An antibody loop meeting this site on bacterial acylphosphatase faced a mixed chemical problem: a glycine-rich loop with exposed backbone, flanked by charged arginines and aromatic side chains. Any polar group covered on binding would need a new partner to replace the water it lost.

Target sequence: MPCLHCIVEGRVQGVGFRYFAENQALALGLSGWVRNLRDGSVETEAEGPREALEQYLAALRRGPAFARVSALRETWSEAEGRLQGFRVERTL

Starting nanobody: EVQLVESGGGLVQAGGSLRLSCAASGFTLSTYGAYWYRQAPGKEREWVAAINRDGGTNYADSVKGRFTISRDNSKNTVYLQMNSLKPEDTAVYYCNVEGDARLGNGDDYWGQGTQVTVSS

Folding the sequences together gives this model.
Amino acid sequence: MPCLHCIVEGRVQGVGFRYFAENQALALGLSGWVRNLRDGSVETEAEGPREALEQYLAALRRGPAFARVSALRETWSEAEGRLQGFRVERTL
Amino acid sequence: EVQLVESGGGLVQAGGSLRLSCAASGFTLSTYGAYWYRQAPGKEREWVAAINRDGGTNYADSVKGRFTISRDNSKNTVYLQMNSLKPEDTAVYYCNVEGDARLGNGDDYWGQGTQVTVSS
């Protein structure tokens, strides 16, 4: 089962990006988390079927209406199966 | 220091209304996105409503048409007007603000919560 890790850059904090990502992930049945980073980016990790993760990735590239995504770095790996549910995590 | 203080919770009968307030001190609220969350006993905390810096609003499906988030920047306060309350709305309601690290205010802040109880 694949795992997707993303760093999202741009106008992505203070614009509801994390709740947008959470809503998308839950609708797609994904497990994982999303959080703000102190450098102004958003970090997320999700596990699930490849097709659902591709849809999640597409949603992240669009962002919510008030966001402007300038860059997205994606990394694919194998899931360890440790993530349950999808959560907004604390800023790091 | 930075604080968020929720108020306005209480006991109300189904169909009733409450207005929650979240007063911010130690920072200027107008430059932040603000959020209401709630947590019922034995459940995960869930998002309820959001208001961005520009006044745009979004709501969870379970509260759309019944709840209204607003803010008064002159009072440094965010509100949640809750109408047509149901027993399922019973929870501790938390106020949250989202910082933007590039603006030098990168931490989230949470209030301690206010109890809302809706009786049938």
């Amino acid at each position: 089962m694949p795992c997707l890790h993303c760093i999202v850059e741009g106008r992505v904090q203070g614009v509801g990006f994390r709740y947008f990502a959470e809503n998308q992930a839950l609708a797609l049945g994904l497990s994982g988390w999303v959080r703000n980073l102190r450098d102004g980016s958003v970090e997320t990790e999700a596990e699930g079927p490849r097709e659902a993760l591709e849809q999640y990735l597409a949603a992240l590239r669009r962002g919510p209406a008030f966001a402007r995504v300038s860059a997205l770095r994606e990394t694919w790996s194998e899931a360890e199966g440790r993530l349950q549910g999808f959560r907004v995590e604390r800023t790091l | 220091e930075v604080q968020l203080v929720e108020s306005g919770g209480g006991l109300v009968q189904a169909g009733g209304s409450l207005r929650l307030s979240c007063a911010a001190s130690g920072f200027t609220l107008s430059t932040y996105g603000a959020y209401w969350y709630r947590q019922a006993p034995g459940k995960e905390r869930e998002w309820v409503a959001a208001i961005n810096r520009d006044g745009g609003t979004n709501y969870a499906d379970s509260v759309k048409g019944r709840f209204t988030i607003s803010r008064d920047n002159s009072k440094n306060t965010v509100y949640l007007q809750m109408n047509s309350l149901k027993p399922e709305d019973t929870a501790v309601y938390y106020c949250n603000v989202e910082g933007d690290a590039r603006l030098g205010n990168g931490d989230d802040y949470w209030g301690q919560g206010t109890q809302v109880t809706v009786s049938s």

Numbering ran sequentially along each chain, not by an antibody scheme. Every structure and outcome here came from computational prediction, with no experiment behind it. Each round made substitutions in the working design, the best nanobody so far, and was compared with it.

## Round 1: positions 100 and 106

D100N/G106L, in CDR3, was predicted to be harmless but no improvement, and was not kept. Asn100 packed against the target's Gln13, as aspartate had, and added a hydrogen bond to its backbone, while Leu106 only grazed the target's Arg38 and Thr91. Possibly offsetting this, the binder lost its Asp54 salt bridge to Arg11 and its Glu98 bond to the Gly14 backbone.

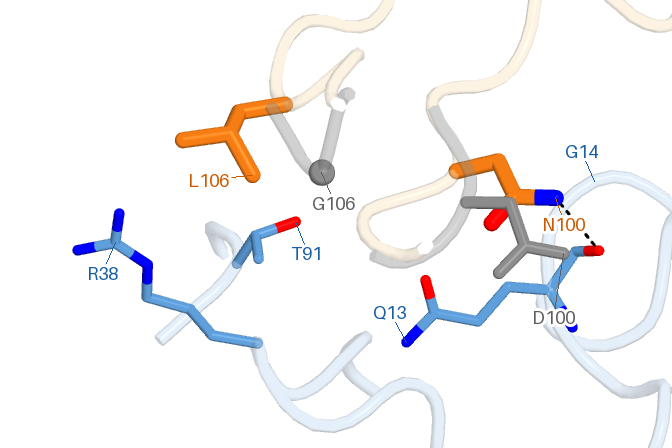
D100N/G106L near the target's Gln13, Arg38 and Thr91, with old side chains gray, new ones orange and target residues blue. Dashes in these pictures mark polar contacts in a single prediction; the text counts only contacts that most of the models share.

## Round 2: positions 100 and 107

D100L/D107E, also in CDR3, scored below the working design. Asp100 had rested against the target's Gln13, whereas Asp107 had no stable contact. Leucine may have suited that polar neighbour poorly, but the variant could not be placed reliably, and neither substitution could be singled out.

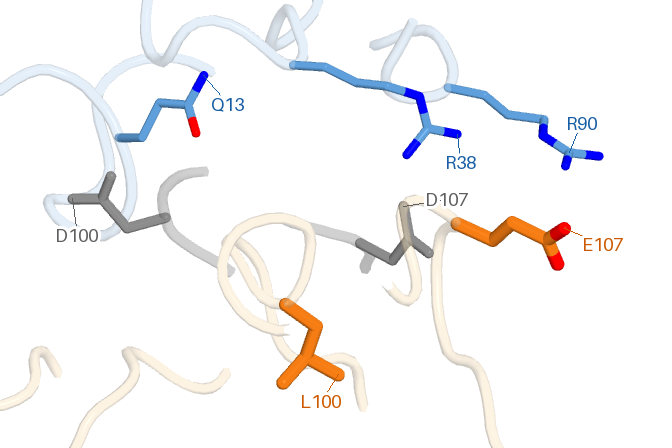
D100L/D107E on the earlier pose, near the target's Gln13, Arg38 and Arg90.

## Round 3: positions 101 and 106

A101S/G106E left predicted affinity essentially unchanged and was set aside. In CDR3, Ser101 kept alanine's contacts and added a hydrogen bond to the target's Gln13, and Glu106 paired with the target's Arg38. The binder's Asp54 again lost its salt bridge, so the new polar contacts may have been merely a trade.

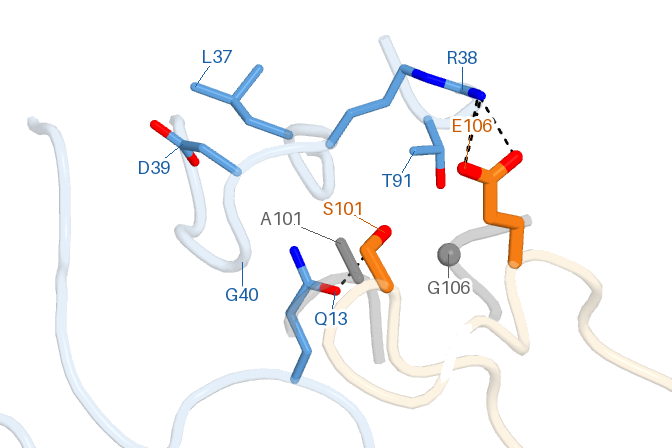
A101S/G106E near the target's Gln13, Arg38 and Thr91.

## Round 4: positions 99 and 108

G99I/D108P was expected to hurt, and its binding mode was uncertain. In CDR3, Gly99 had lain lightly against the target's Gln13, Gly14 and Asn36, and Asp108 had formed a salt bridge with its Arg18. Added bulk, lost charge or a stiffened backbone could each have been responsible.

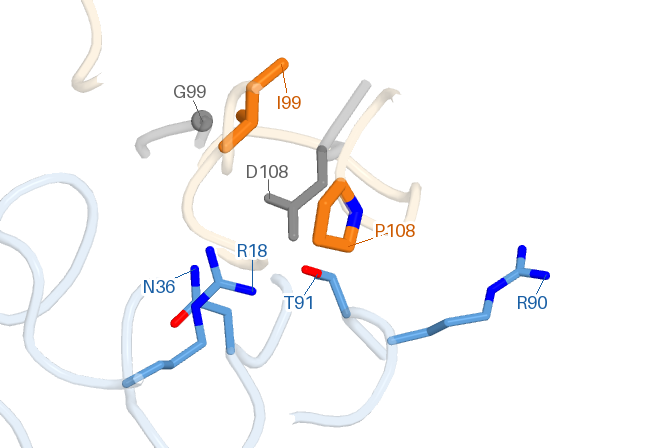
D108P/G99I on the earlier pose, near the target's Arg18, Asn36 and Thr91.

## Round 5: positions 102 and 108

Predicted affinity was lower with R102S/D108A, which also lacked a dependable pose. These CDR3 substitutions removed the arginine lying against the target's Gly40 and, again, the acid facing its Arg18. The repetition suggested, without proving, that an acid at 108 mattered.

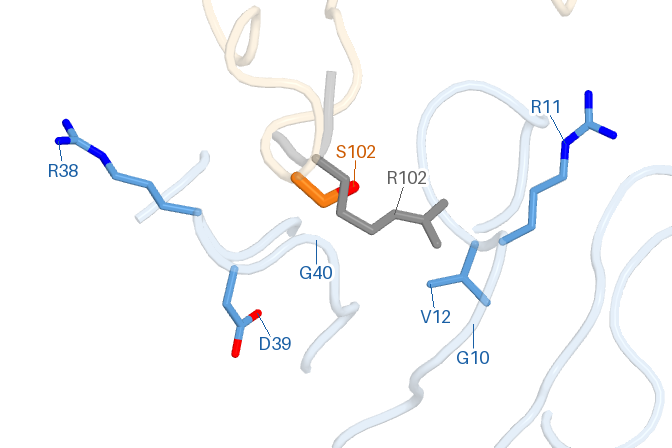
R102S near the target's Arg38, Asp39 and Gly40.

## Round 6: positions 54 and 58

D54Q/N58Y, in CDR2, was predicted to be harmful, with no trustworthy placement. Glutamine could not reproduce Asp54's salt bridge to the target's Arg11, while Asn58 had made no consistent contact. That bridge had vanished before without net cost, so the bulky tyrosine was also a possible cause.

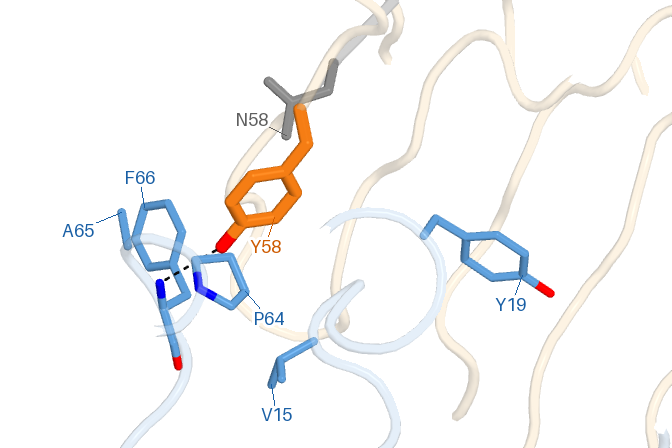
N58Y near the target's Tyr19, Ala65 and Phe66.

## Round 7: position 98

E98F scored below the working design and left the complex uncertain. Glu98, in CDR3, had paired with the target's Arg18 and hydrogen-bonded to its Asn36 and Gly14 backbone. A large ring unable to make those bonds probably fitted badly in such polar surroundings.

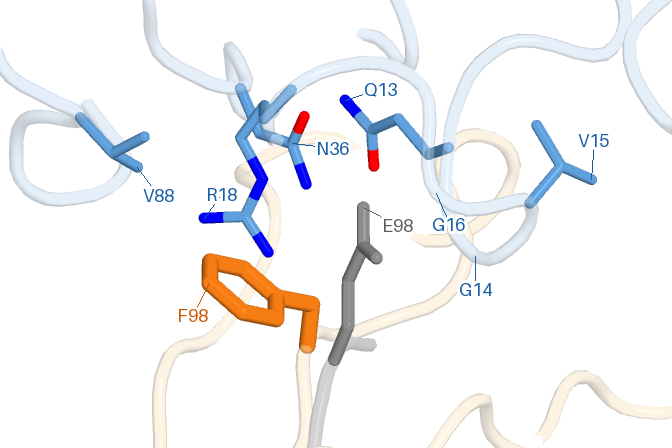
E98F on the earlier pose, near the target's Gly14, Arg18 and Asn36.

## Round 8: positions 35 and 108

With Y35W/D108E, predicted affinity was far higher, and this became the working design. At the end of CDR1, Trp35 gave up tyrosine's hydrogen bond to the target's Gly16 backbone but packed against both Val15 and Gly16, plausibly because its broader ring covered more surface. In CDR3, Glu108 held no stable contact and Glu98 released the target's Arg18. The binder's Asp107 took over that salt bridge and also bonded to the target's Thr91. The gain could not be divided between the substitutions.

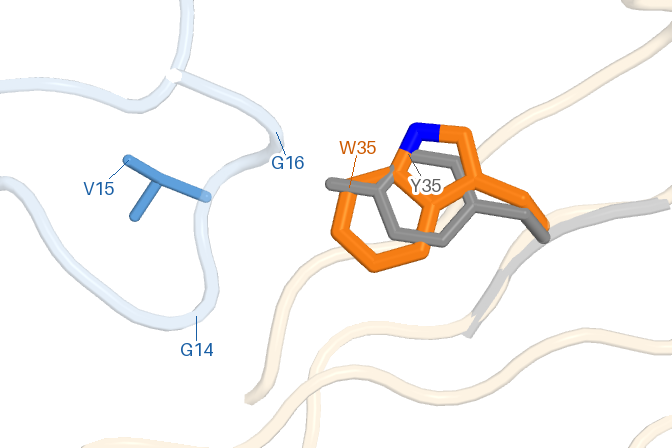
Y35W beside the target's Gly14, Val15 and Gly16, with the old binder laid onto the new pose.

## Round 9: position 108

E108T scored far below the new working design. Although Glu108 had lacked a stable partner, its replacement, which just brushed the target's Arg18, cost the binder's Asp107 its salt bridge there and some of its hold on Thr91. A new bond from the binder's Gly106 backbone to Asn36 did not compensate. The glutamate may have supported the loop's shape or supplied useful charge near the arginine.

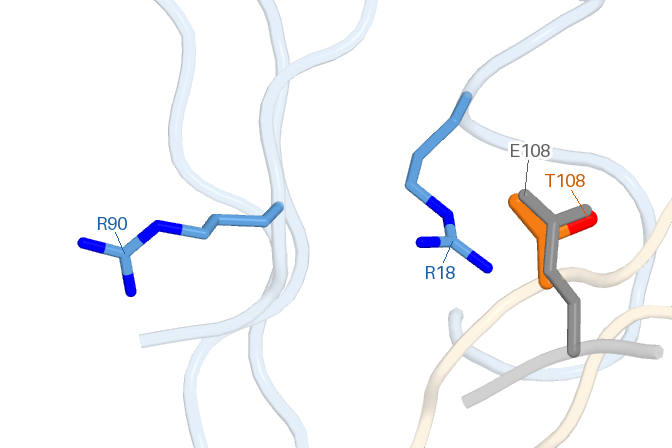
E108T near the target's Arg18 and Arg90.

## Round 10: position 107

D107L was expected to hurt. Leucine kept none of this CDR3 aspartate's contacts with the target's Arg18 and Thr91. The binder's Glu98 and Glu108 both paired with Arg18 instead, suggesting that the salt bridge was easier to replace than the hydrogen bonds to Thr91.

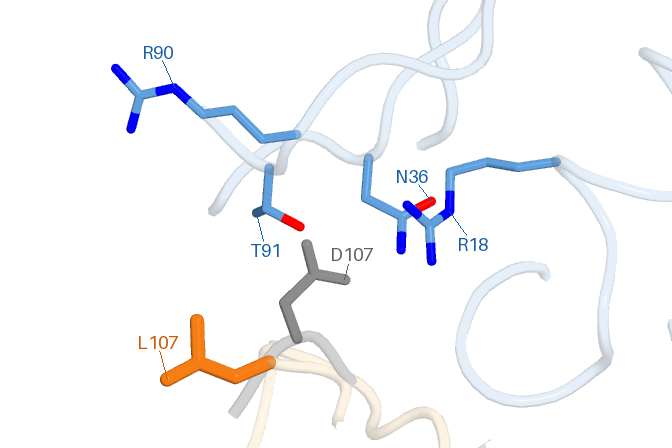
D107L near the target's Arg18, Asn36 and Thr91.

## Round 11: positions 33 and 52

G33V/N52P was predicted to be very harmful. In CDR1, Val33 pressed on the target's Gly14, which glycine had only skimmed, and in CDR2, Pro52 retained asparagine's packing against its Phe66. The binder's Glu98 and Glu108 even gained salt bridges to Arg18. The contacts did not explain the loss, though crowding or backbone strain was possible.

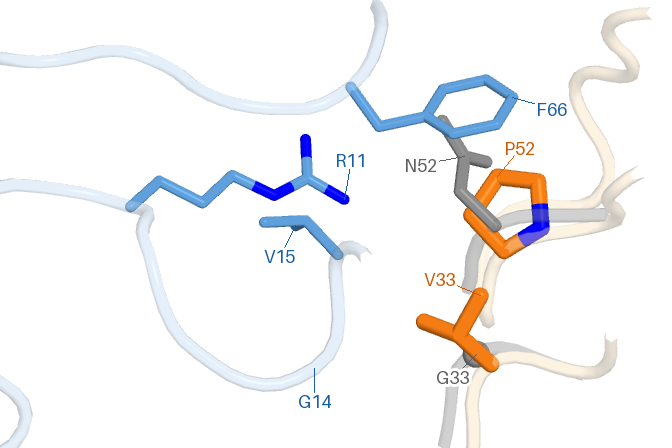
N52P/G33V near the target's Gly14, Val15 and Phe66.

## Round 12: position 98

E98Q scored above the working design and replaced it. This CDR3 residue still packed on the target's Gly14, but its hydrogen bond moved from that backbone to Gly16's, and it now reached Tyr19. Since Glu98 had no salt bridge in the working design, a neutral amide of similar size probably preserved hydrogen bonding without burying an unpaired charge.

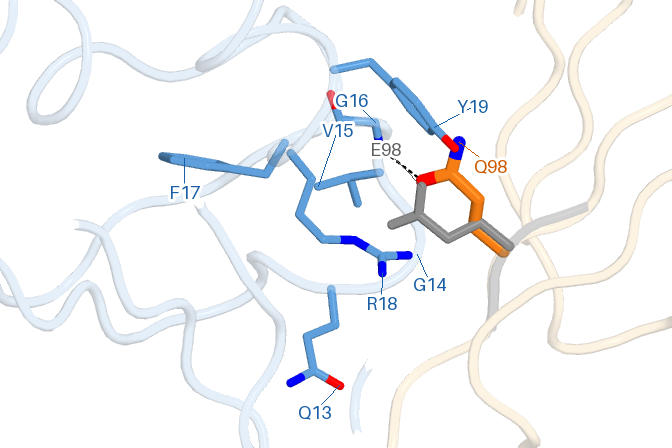
E98Q near the target's Gly14, Gly16 and Tyr19.

## Round 13: positions 56 and 105

G56Y/N105P was expected to help and was carried forward. Tyr56 in CDR2 remained at the fringe of the target's Phe66, and position 105 in CDR3 still had no stable contact. Elsewhere, the binder's Trp35 gained packing on Phe66 and its Arg53 bonded to the Gln13 backbone, while its Asn58 and Ala101 lost packing on Phe66 and Arg38, respectively. The benefit seemed indirect, perhaps through loop shape, and could be assigned to neither substitution alone.

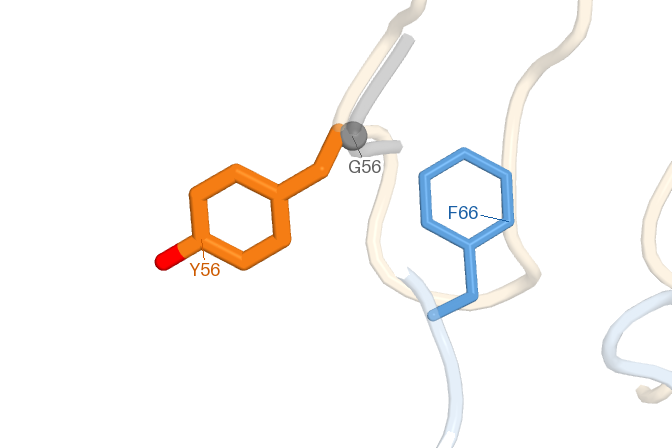
G56Y beside the target's Phe66.

## Round 14: position 33

G33S lowered predicted affinity, even though serine added a hydrogen bond from CDR1 to the target's Gly14 backbone. Glycine's slight contact there may have reflected a gap too narrow for even a small side chain.

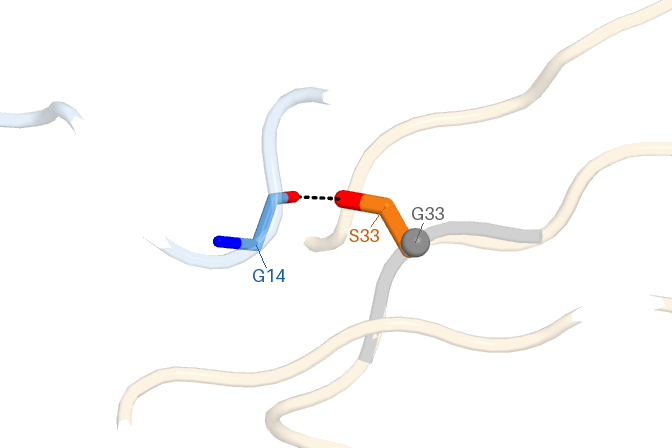
G33S beside the target's Gly14.

## Round 15: position 52

Predicted affinity was much lower with N52L. In CDR2, leucine kept the contact with the target's Phe66 and reached Val15, but the binder's Trp35 lost Phe66, which Asn58 regained, and its Arg53 left Arg11. The hydrophobic side chain apparently disturbed its neighbours more than its own packing repaid.

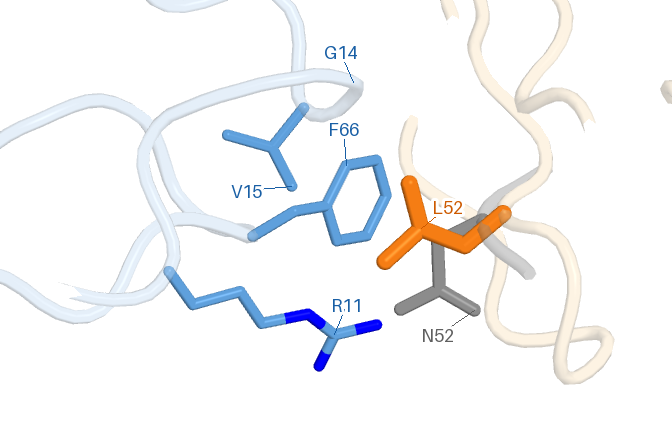
N52L near the target's Arg11, Val15 and Phe66.

## Round 16: position 33

G33I scored far below the working design and could not be positioned with confidence. Together with the serine and valine variants, it suggested that CDR1 had little room for a side chain opposite the target's Gly14.

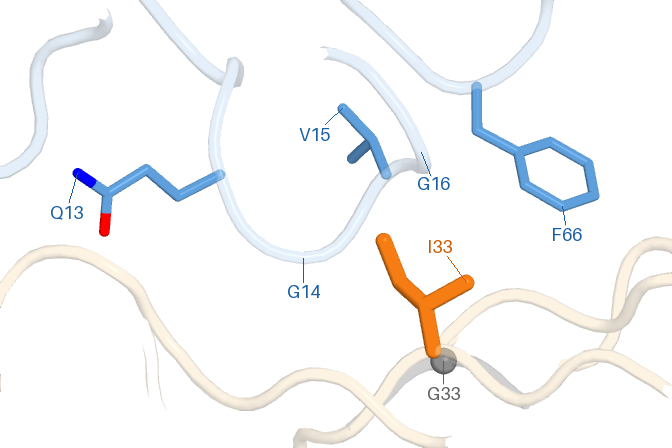
G33I on the earlier pose, near the target's Gly14, Val15 and Phe66.

## Round 17: position 53

R53A was predicted to be harmful. Arg53, in CDR2, had sat close to the like-charged Arg11 of the target, but it also packed against that residue and bonded to the Gln13 backbone. Alanine lost these contacts, which apparently outweighed any repulsion.

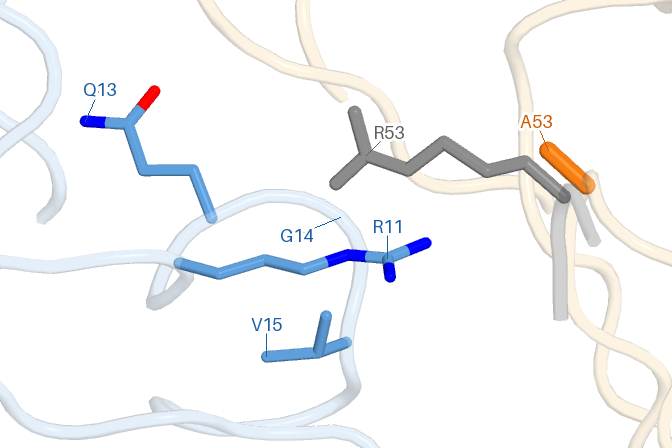
R53A near the target's Arg11 and Gln13.

## What the predictions favored

The best design, from round 13, carried Y35W/G56Y/E98Q/N105P/D108E and scored far above the start, with a confidently modelled interface.

Final nanobody: EVQLVESGGGLVQAGGSLRLSCAASGFTLSTYGAWWYRQAPGKEREWVAAINRDGYTNYADSVKGRFTISRDNSKNTVYLQMNSLKPEDTAVYYCNVQGDARLGPGDEYWGQGTQVTVSS

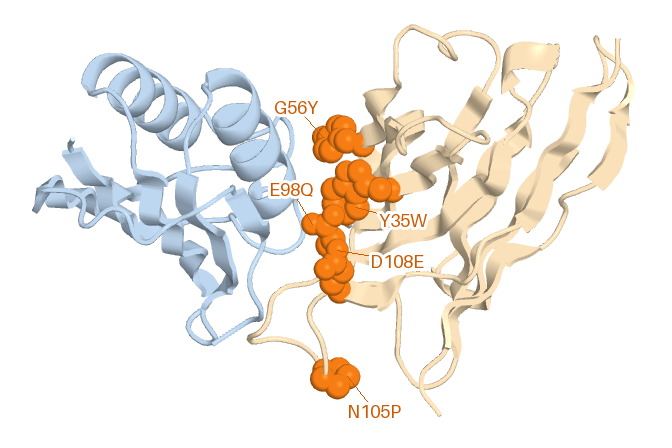
The final complex, with the target pale blue, the binder pale orange and side chains differing from the start as orange spheres.

The predictions favored a broad aromatic at binder position 35, covering the target's Val15, Gly16 and Phe66, and a neutral amide at 98, bonding to the Gly16 backbone. They also favored acids at 107 and 108: in the final model, Asp107 bonded to the target's Asn36 and Thr91, while Glu108 engaged its Arg18 and Tyr19. The binder's Arg53 and Asp54 met the target's Arg11, its Asn52 lay against Phe66, and its residues 99 to 102 followed Gln13, Gly14, Asp39 and Gly40.

The changes to avoid were a side chain at 33, leucine at 52, a bulky ring at 98, truncation of Arg53 and loss of either acid at 107 or 108. In these models, an added contact was no guarantee of improvement, particularly when neighbouring contacts were lost.